The surface this binder covers is a mostly helical patch, edged by loops, on a putative 2',5' RNA ligase family protein from Acaryochloris. The binder is a 120-residue nanobody. All structures and binding effects here come from computation, not from measurement.

Target sequence: MDRYFLALLPPEDIQEEVCCIQQKFAEQYQSCKALNSPPHITLQPPFDWPPDASTAHPPITALIQGLTAWAHSLQPWPVQLSGFNVFEPRVIYIHVQPTPALLALQTQLQHYCATVWDIRDTRLQSRSFIPHMTVAFRDLTRANFYASWPHFQDRPFEHHFIASCLTLLKHNGQRWETFSQAIFGA

Starting binder: QLQLQESGPGLVKPSETLSLTCTVSGGSISIYAYLWSWIRQPPGKGLEWIGHIPFIGITKYNPSLKNRVTISVDTSKNQFSLKLSSVTAADTAVYYCARYDVMKKEYDSRGQGTLVTVSS

Modelled complex:
Amino acid sequence: MDRYFLALLPPEDIQEEVCCIQQKFAEQYQSCKALNSPPHITLQPPFDWPPDASTAHPPITALIQGLTAWAHSLQPWPVQLSGFNVFEPRVIYIHVQPTPALLALQTQLQHYCATVWDIRDTRLQSRSFIPHMTVAFRDLTRANFYASWPHFQDRPFEHHFIASCLTLLKHNGQRWETFSQAIFGA
Amino acid sequence: QLQLQESGPGLVKPSETLSLTCTVSGGSISIYAYLWSWIRQPPGKGLEWIGHIPFIGITKYNPSLKNRVTISVDTSKNQFSLKLSSVTAADTAVYYCARYDVMKKEYDSRGQGTLVTVSS
Repeated sequence: MDRYFLALLPPEDIQEEVCCIQQKFAEQYQSCKALNSPPHITLQPPFDWPPDASTAHPPITALIQGLTAWAHSLQPWPVQLSGFNVFEPRVIYIHVQPTPALLALQTQLQHYCATVWDIRDTRLQSRSFIPHMTVAFRDLTRANFYASWPHFQDRPFEHHFIASCLTLLKHNGQRWETFSQAIFGA
Repeated sequence: QLQLQESGPGLVKPSETLSLTCTVSGGSISIYAYLWSWIRQPPGKGLEWIGHIPFIGITKYNPSLKNRVTISVDTSKNQFSLKLSSVTAADTAVYYCARYDVMKKEYDSRGQGTLVTVSS
């Protein structure tokens, strides 16, 4: 089974700035796992897809075609990144303003994925969507979470960008790589 | 203005296959983000979803009917079809074809419906 997820990626200049923060967590707090993907805002959590040899399941190129057509019906919109927050005691992230447009996009995308592609949420928990851009997680110890968080709690981080495409990422066995992008309509 | 029209026999014998066709006019079946759907209403009961087929995507069926139902598309005729095998009197219903708009999360077009009676 191949693994994919769908996300919004910030522009390269914002990605570079976020990567610097993620590298600081790796160097000072031994939390490296956030570096296994480009900086992103997850919209559809990871899902499995059969390799192209399966005749019973559509190939990944069919999903890419469907996402491209689906995304073309959407329009670009602004995304605001503002400061840092936590999912205590394991995750430190950049706060993403949960605008109505972003919340609606996430809902529409998950509905499309579920009804058209039978993409199942592998988590059985009922959770609200909280958009976020992770800088440290998973291999961040509880001790290092509490050691690091006071330095970020009031740290300014303010960026705006236009979300103009949906990115499909593929796991290569060690990290997540951009696999395809579906450009939103004008 | 998109229009959907069901066609097929109104009477089917028990154990045989119910076969219906939905003809789509005023729009194309070969467009994304729609689910071309079959639903039915047995006498005195509510609507029951039978299944759906997208132009590109995965066909899905009601689990209670899964072993007996097939939905297919003929893009050259702008049609989609329903086959329900091994019918019994419980399959007597008004059958509708419909288009589900995935973006709006609603059915935006439905045929007039056709009564199919399963009787000897």

Numbering is sequential along each chain, not by an antibody scheme. At the start, the binder's CDR1 lies against target G66 and A69, CDR2 reaches the region around target P58 and W117, and CDR3 covers target W70, H111 and Y112. Every mutation is in the binder and is made on the running best, initially this starting design. Only an improvement is carried forward.

Do Y32→N, G57→H and V102→I sacrifice predicted binding strength?

Result: Yes, a great deal, and the binder can no longer be placed reliably. In the running best, Y32 rests on target G66 and A69, G57 grazes target P58, V116 and W117, and V102 meets target H111, Y112 and V116. Crowding where glycine stood is plausible, but the mutations cannot be separated.

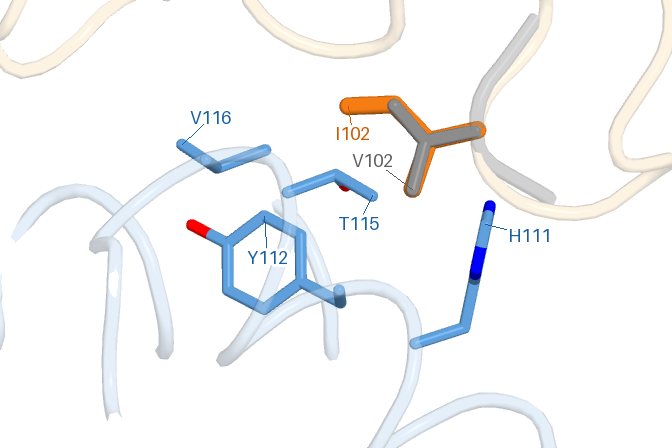
V102→I is overlaid on the earlier pose near target H111, Y112 and V116, with the old side chain gray, the new one orange and target residues blue. Each close-up shows one of several predicted models, with close polar atoms joined by dashes; some don't hold up in repeat predictions, and the text doesn't count them.

What is the predicted effect of P54→M on binding?

Result: Negative, strongly so. P54 in CDR2 sits against target V116, and with methionine no dependable binding mode emerges. Proline restricts the backbone, so a long, flexible replacement may cost the loop both its shape and its fit.

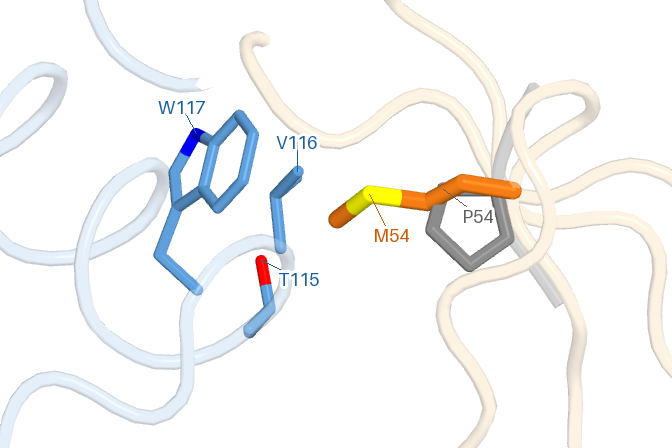
P54→M is overlaid on the earlier pose beside target T115, V116 and W117.

Do Y100→F and M103→F strengthen modelled binding?

Result: No, it stays about the same. Without its hydroxyl, binder position 100 loses a hydrogen bond to target H111, and its packing goes too. F103 keeps methionine's contact with target W70 and trades target L74 for Q108 and Y112. The changes may offset each other, or each may matter little.

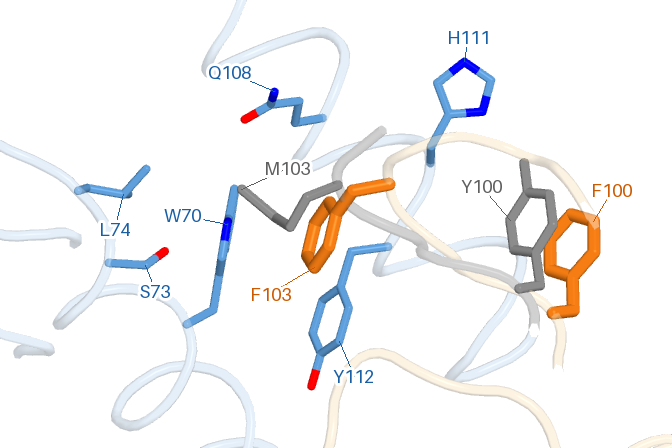
Y100→F and M103→F are shown with target W70, L74, Q108, H111 and Y112.

Would ordering I56→W with I58→V be expected to give me a better binder?

Result: No, the prediction is a far worse one, with no trustworthy pose. Both isoleucines in the running best touch target W117, with I56 also on target A62 and I58 on target H57 and P58. Enlarging one and shortening the other may spoil this hydrophobic fit.

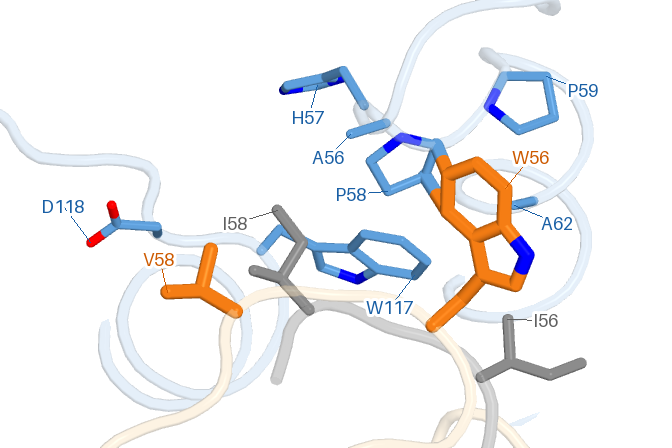
I56→W and I58→V appear with target H57, P58, A62 and W117.

Does I58→V alone sacrifice predicted binding strength?

Result: Yes, heavily, and the placement is again uncertain. This mutation is enough to account for the previous loss, which leaves W56 unjudged. Valine is just one carbon smaller, so I58 probably needs its reach to pack against the target while its backbone hydrogen-bonds to that of target V116.

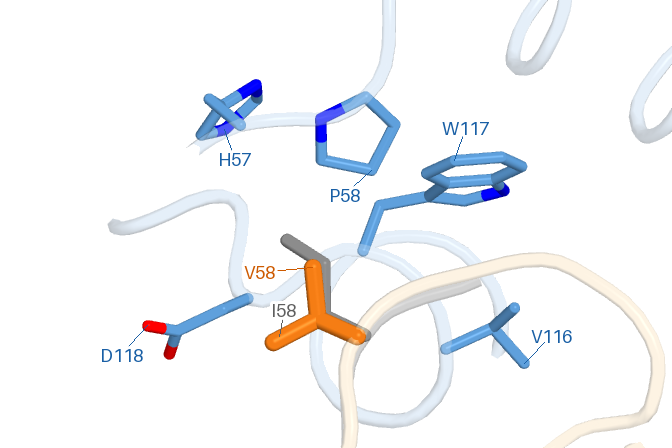
I58→V is overlaid on the earlier pose near target H57, P58, V116 and W117.

What is the computed effect of K105→M on binding?

Result: Positive, by a large margin. K105 in CDR3 packs only against target H111, whereas methionine also lies along target T107 and Q108. An uncharged chain probably settles on this helix more easily than lysine, whose charge prefers water. Although binder V102 loses touch with target H111, this design becomes the running best.

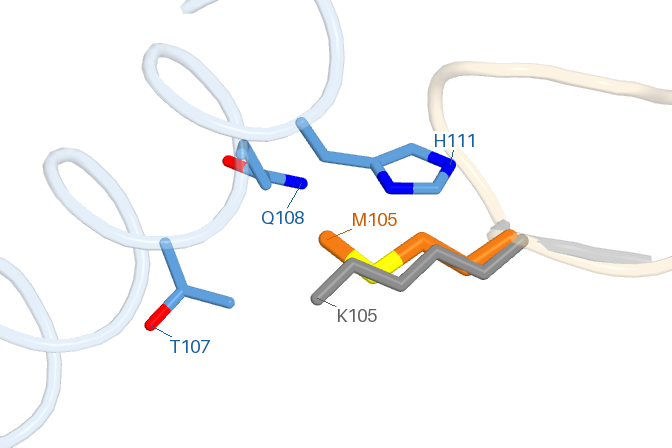
K105→M is shown against target T107, Q108 and H111.

Do I31→D and L35→V strengthen predicted binding?

Result: Yes, they do, and both are carried forward. L35 only brushes target T115 and V116, while V35 packs against them. Binder position 31 has no lasting target contact before or after. Elsewhere, Y32 gains target W117 and Y100 gains target T115, while I58 loses its backbone bond to target V116. The smaller valine may let the binder reseat, though its share is not isolated.

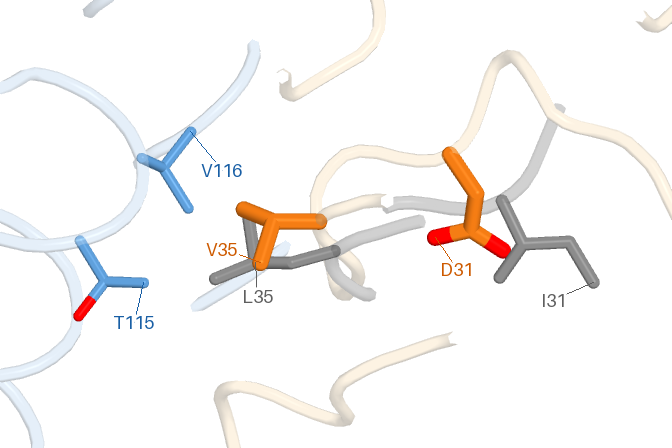
The I31→D and L35→V design is shown with target T115 and V116.

If I order I56→V, should I expect a better binder than I have now?

Result: No, an equivalent one is predicted, so I56 stays. Valine keeps the contact with target W117 and adds target P58, while binder V102 slips off target H111. Position 56 seems to tolerate the shortening that binder position 58 does not.

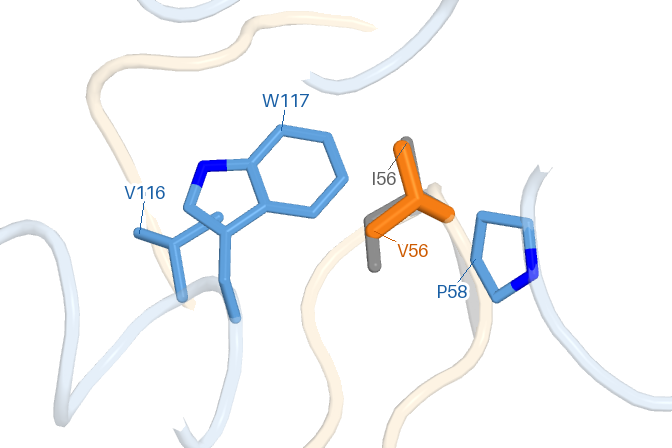
I56→V appears beside target P58, V116 and W117.

Do Y32→M, A33→I and V102→T sacrifice modelled binding strength?

Result: No, modelled strength improves, making this the running best. M32 keeps packing on target Q65 and A69 but gives up tyrosine's hydrogen bond to Q65 and its contacts with target G66 and W117. I33 reaches target W70, which alanine did not. T102 packs less widely than valine, but retains target Y112 and hydrogen-bonds to target W70. Engaging that tryptophan from both CDR1 and CDR3 may outweigh the losses.

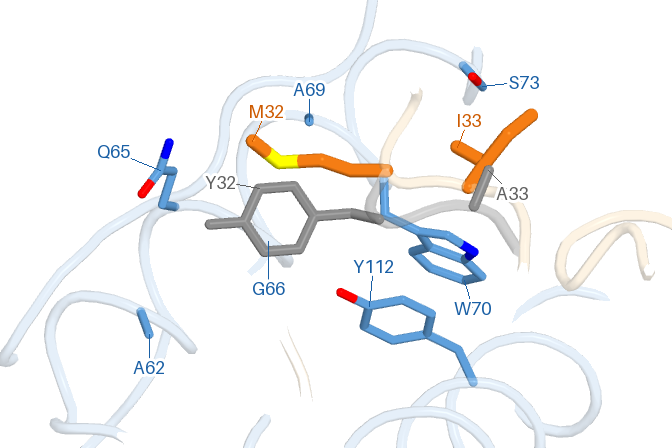
Y32→M and A33→I are shown with target Q65, G66, A69 and W70.

What verdict describes the predicted effect of V35→I, K60→F and M105→A on binding?

Result: Negative. The drop is large, and no reliable pose remains. In the running best, K60 forms a salt bridge with target D118 and a hydrogen bond to the backbone of target A114, neither of which phenylalanine's side chain can make. Alanine also lacks M105's reach along the target helix. Either loss could matter, as could extra bulk at binder position 35.

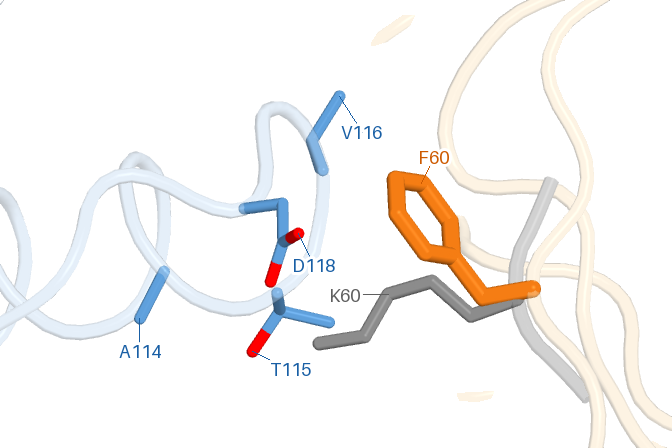
K60→F is overlaid on the earlier pose near target A114 and D118.

Do I58→E and T102→V strengthen computed binding?

Result: No, it gets weaker. E58 keeps isoleucine's contacts and even hydrogen-bonds to target H57, but it brings a negative charge against target D118. V102 cannot make threonine's hydrogen bond to target W70, and binder I33 leaves that ring too. Charge repulsion, a looser hold on the tryptophan, or both may be responsible.

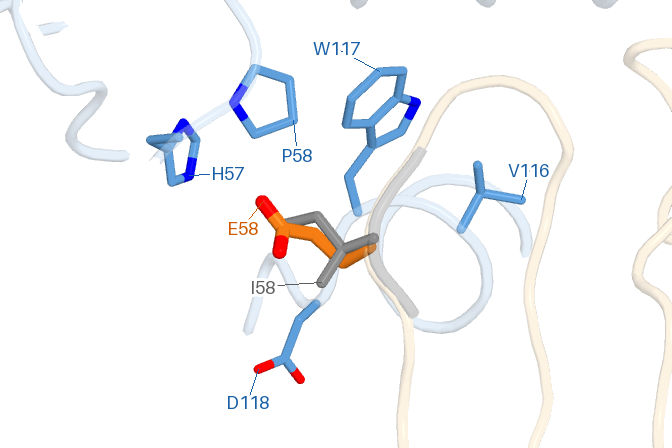
I58→E is shown among target H57, P58, W117 and D118.

Would ordering M32→Y, G57→S and I58→S give me a better binder, by prediction?

Result: No, a far worse one. Y32 regains target G66, and S57 adds packing on target V116 and W117 and a hydrogen bond to the V116 backbone. S58, however, merely skims target P58, losing isoleucine's packing and backbone bond, and binder H52 loses its bond to target T115. Given the I58→V result, the short serine at 58 is the likeliest cause.

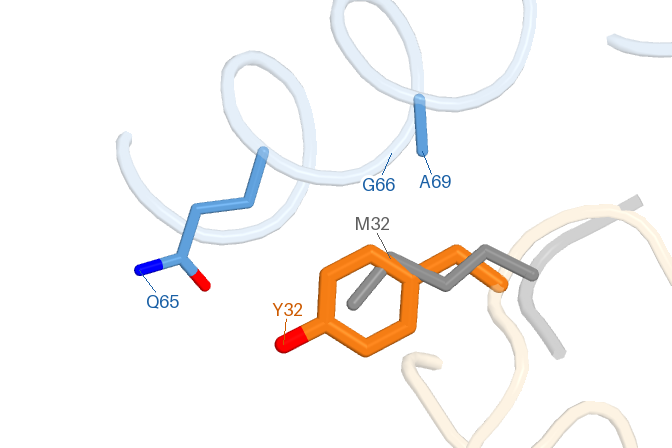
M32→Y appears against target Q65, G66 and A69.

Do H52→N, Y100→Q and M105→H sacrifice predicted binding strength?

Result: Yes, much of it. N52 loses histidine's hydrogen bond to the backbone of target T115. Q100 and H105 both hydrogen-bond to target H111, but tyrosine's packing is gone, as is methionine's on target T107 and Q108. Polar bonds to that histidine apparently cannot repay the combined losses.

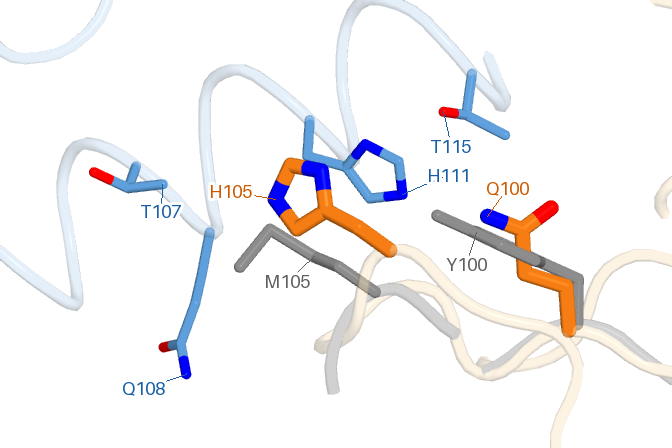
Y100→Q and M105→H are shown with target T107, Q108, H111 and T115.

What is the modelled effect of H52→Y, I58→L and M103→F on binding?

Result: Neutral, so the running best stands. Y52 preserves the bond to the target T115 backbone, and L58 keeps target P58, W117 and the backbone bond to target V116. F103 adds target S73, while binder T102 loses target W70 and Y112. The replacements seem to do much the same jobs as the originals.

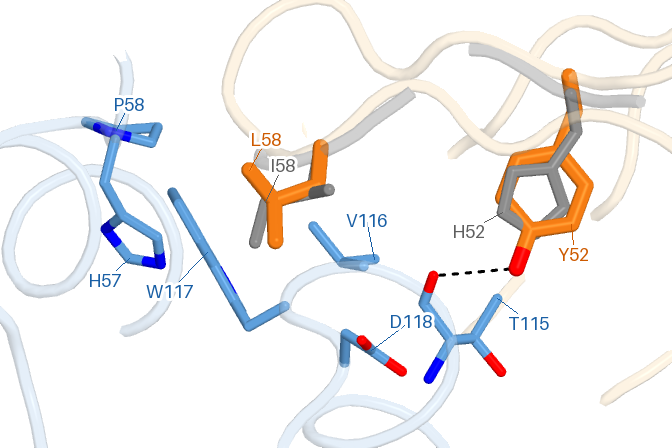
H52→Y and I58→L appear with target P58, T115, V116 and W117.

Does M32→S strengthen predicted binding?

Result: No, it stays about level, and M32 is kept. Serine still touches target A69 but not Q65, and nearby contacts shift, with binder I56 exchanging target A62 for G66. A large side chain at binder position 32 appears dispensable in this setting.

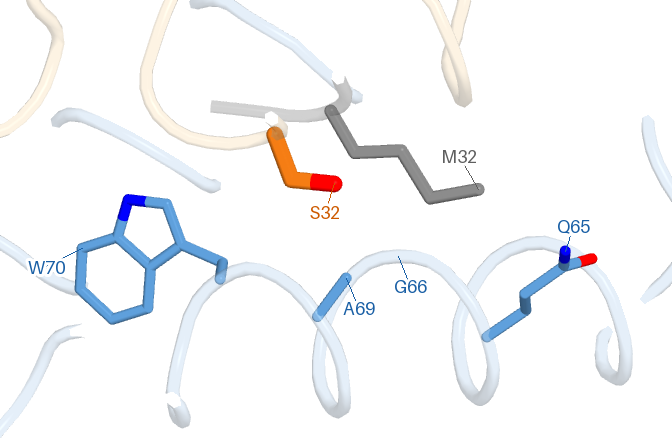
M32→S is shown beside target Q65, G66, A69 and W70.

Can I expect a better binder from ordering V35→I, T102→V and M105→A?

Result: No, a worse one is predicted. I35 packs against target T115 and V116, but A105 retains only target H111. V102 gains target V116 and loses the hydrogen bond to target W70, which binder I33 also leaves. These losses presumably outweigh the gains. The earlier design sharing V35→I and M105→A fares much worse, which points to its K60→F without isolating it.

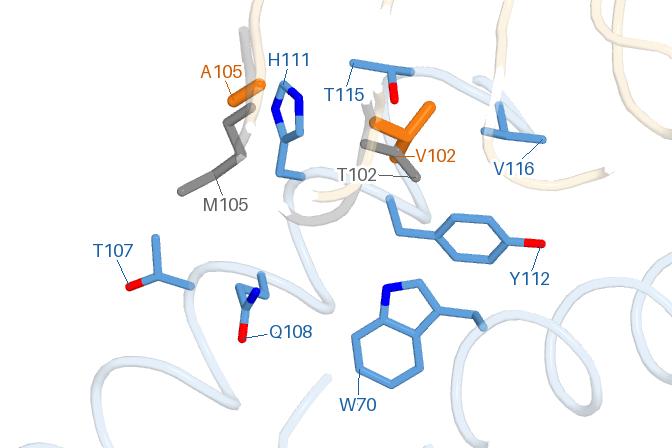
T102→V and M105→A are shown with target W70, T107, Q108, H111 and Y112.

The best design overall carries I31→D, Y32→M, A33→I, L35→V, V102→T and K105→M. It has a confidently modelled interface and is predicted to bind far better than the start.

Final binder: QLQLQESGPGLVKPSETLSLTCTVSGGSISDMIYVWSWIRQPPGKGLEWIGHIPFIGITKYNPSLKNRVTISVDTSKNQFSLKLSSVTAADTAVYYCARYDTMKMEYDSRGQGTLVTVSS

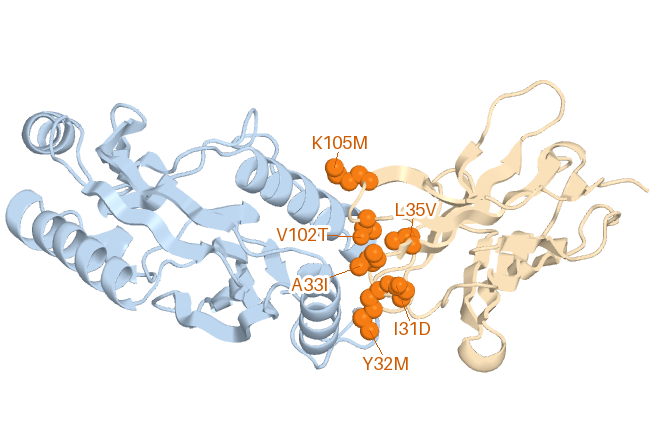
The whole final complex shows the target in pale blue and the binder in pale orange, with side chains that differ from the start as orange spheres.

The predictions favor a binder whose CDR2 fits closely around target V116 and W117. That means proline at binder position 54, isoleucine or valine at 56, and a nonpolar side chain with enough reach at 58, where isoleucine serves and leucine is tolerated in combination. They also favor keeping the polar links beside this patch, from K60 to target D118 and from histidine or tyrosine at 52 to the target T115 backbone.

In CDR3, the clearest predicted gain is methionine at 105, lying along target T107, Q108 and H111. Target W70 appears best served by binder I33, a hydrogen-bonding T102, and methionine or phenylalanine at 103, though that evidence comes from grouped mutations. Binder position 32 is more forgiving. The predictions argue directly against valine at 58 and methionine at 54, and less directly against serine or glutamate at 58, phenylalanine at 60, and alanine or histidine at 105. On this surface, designs that add hydrogen bonds while giving up the packing at binder position 58 or 105 are predicted to bind more weakly.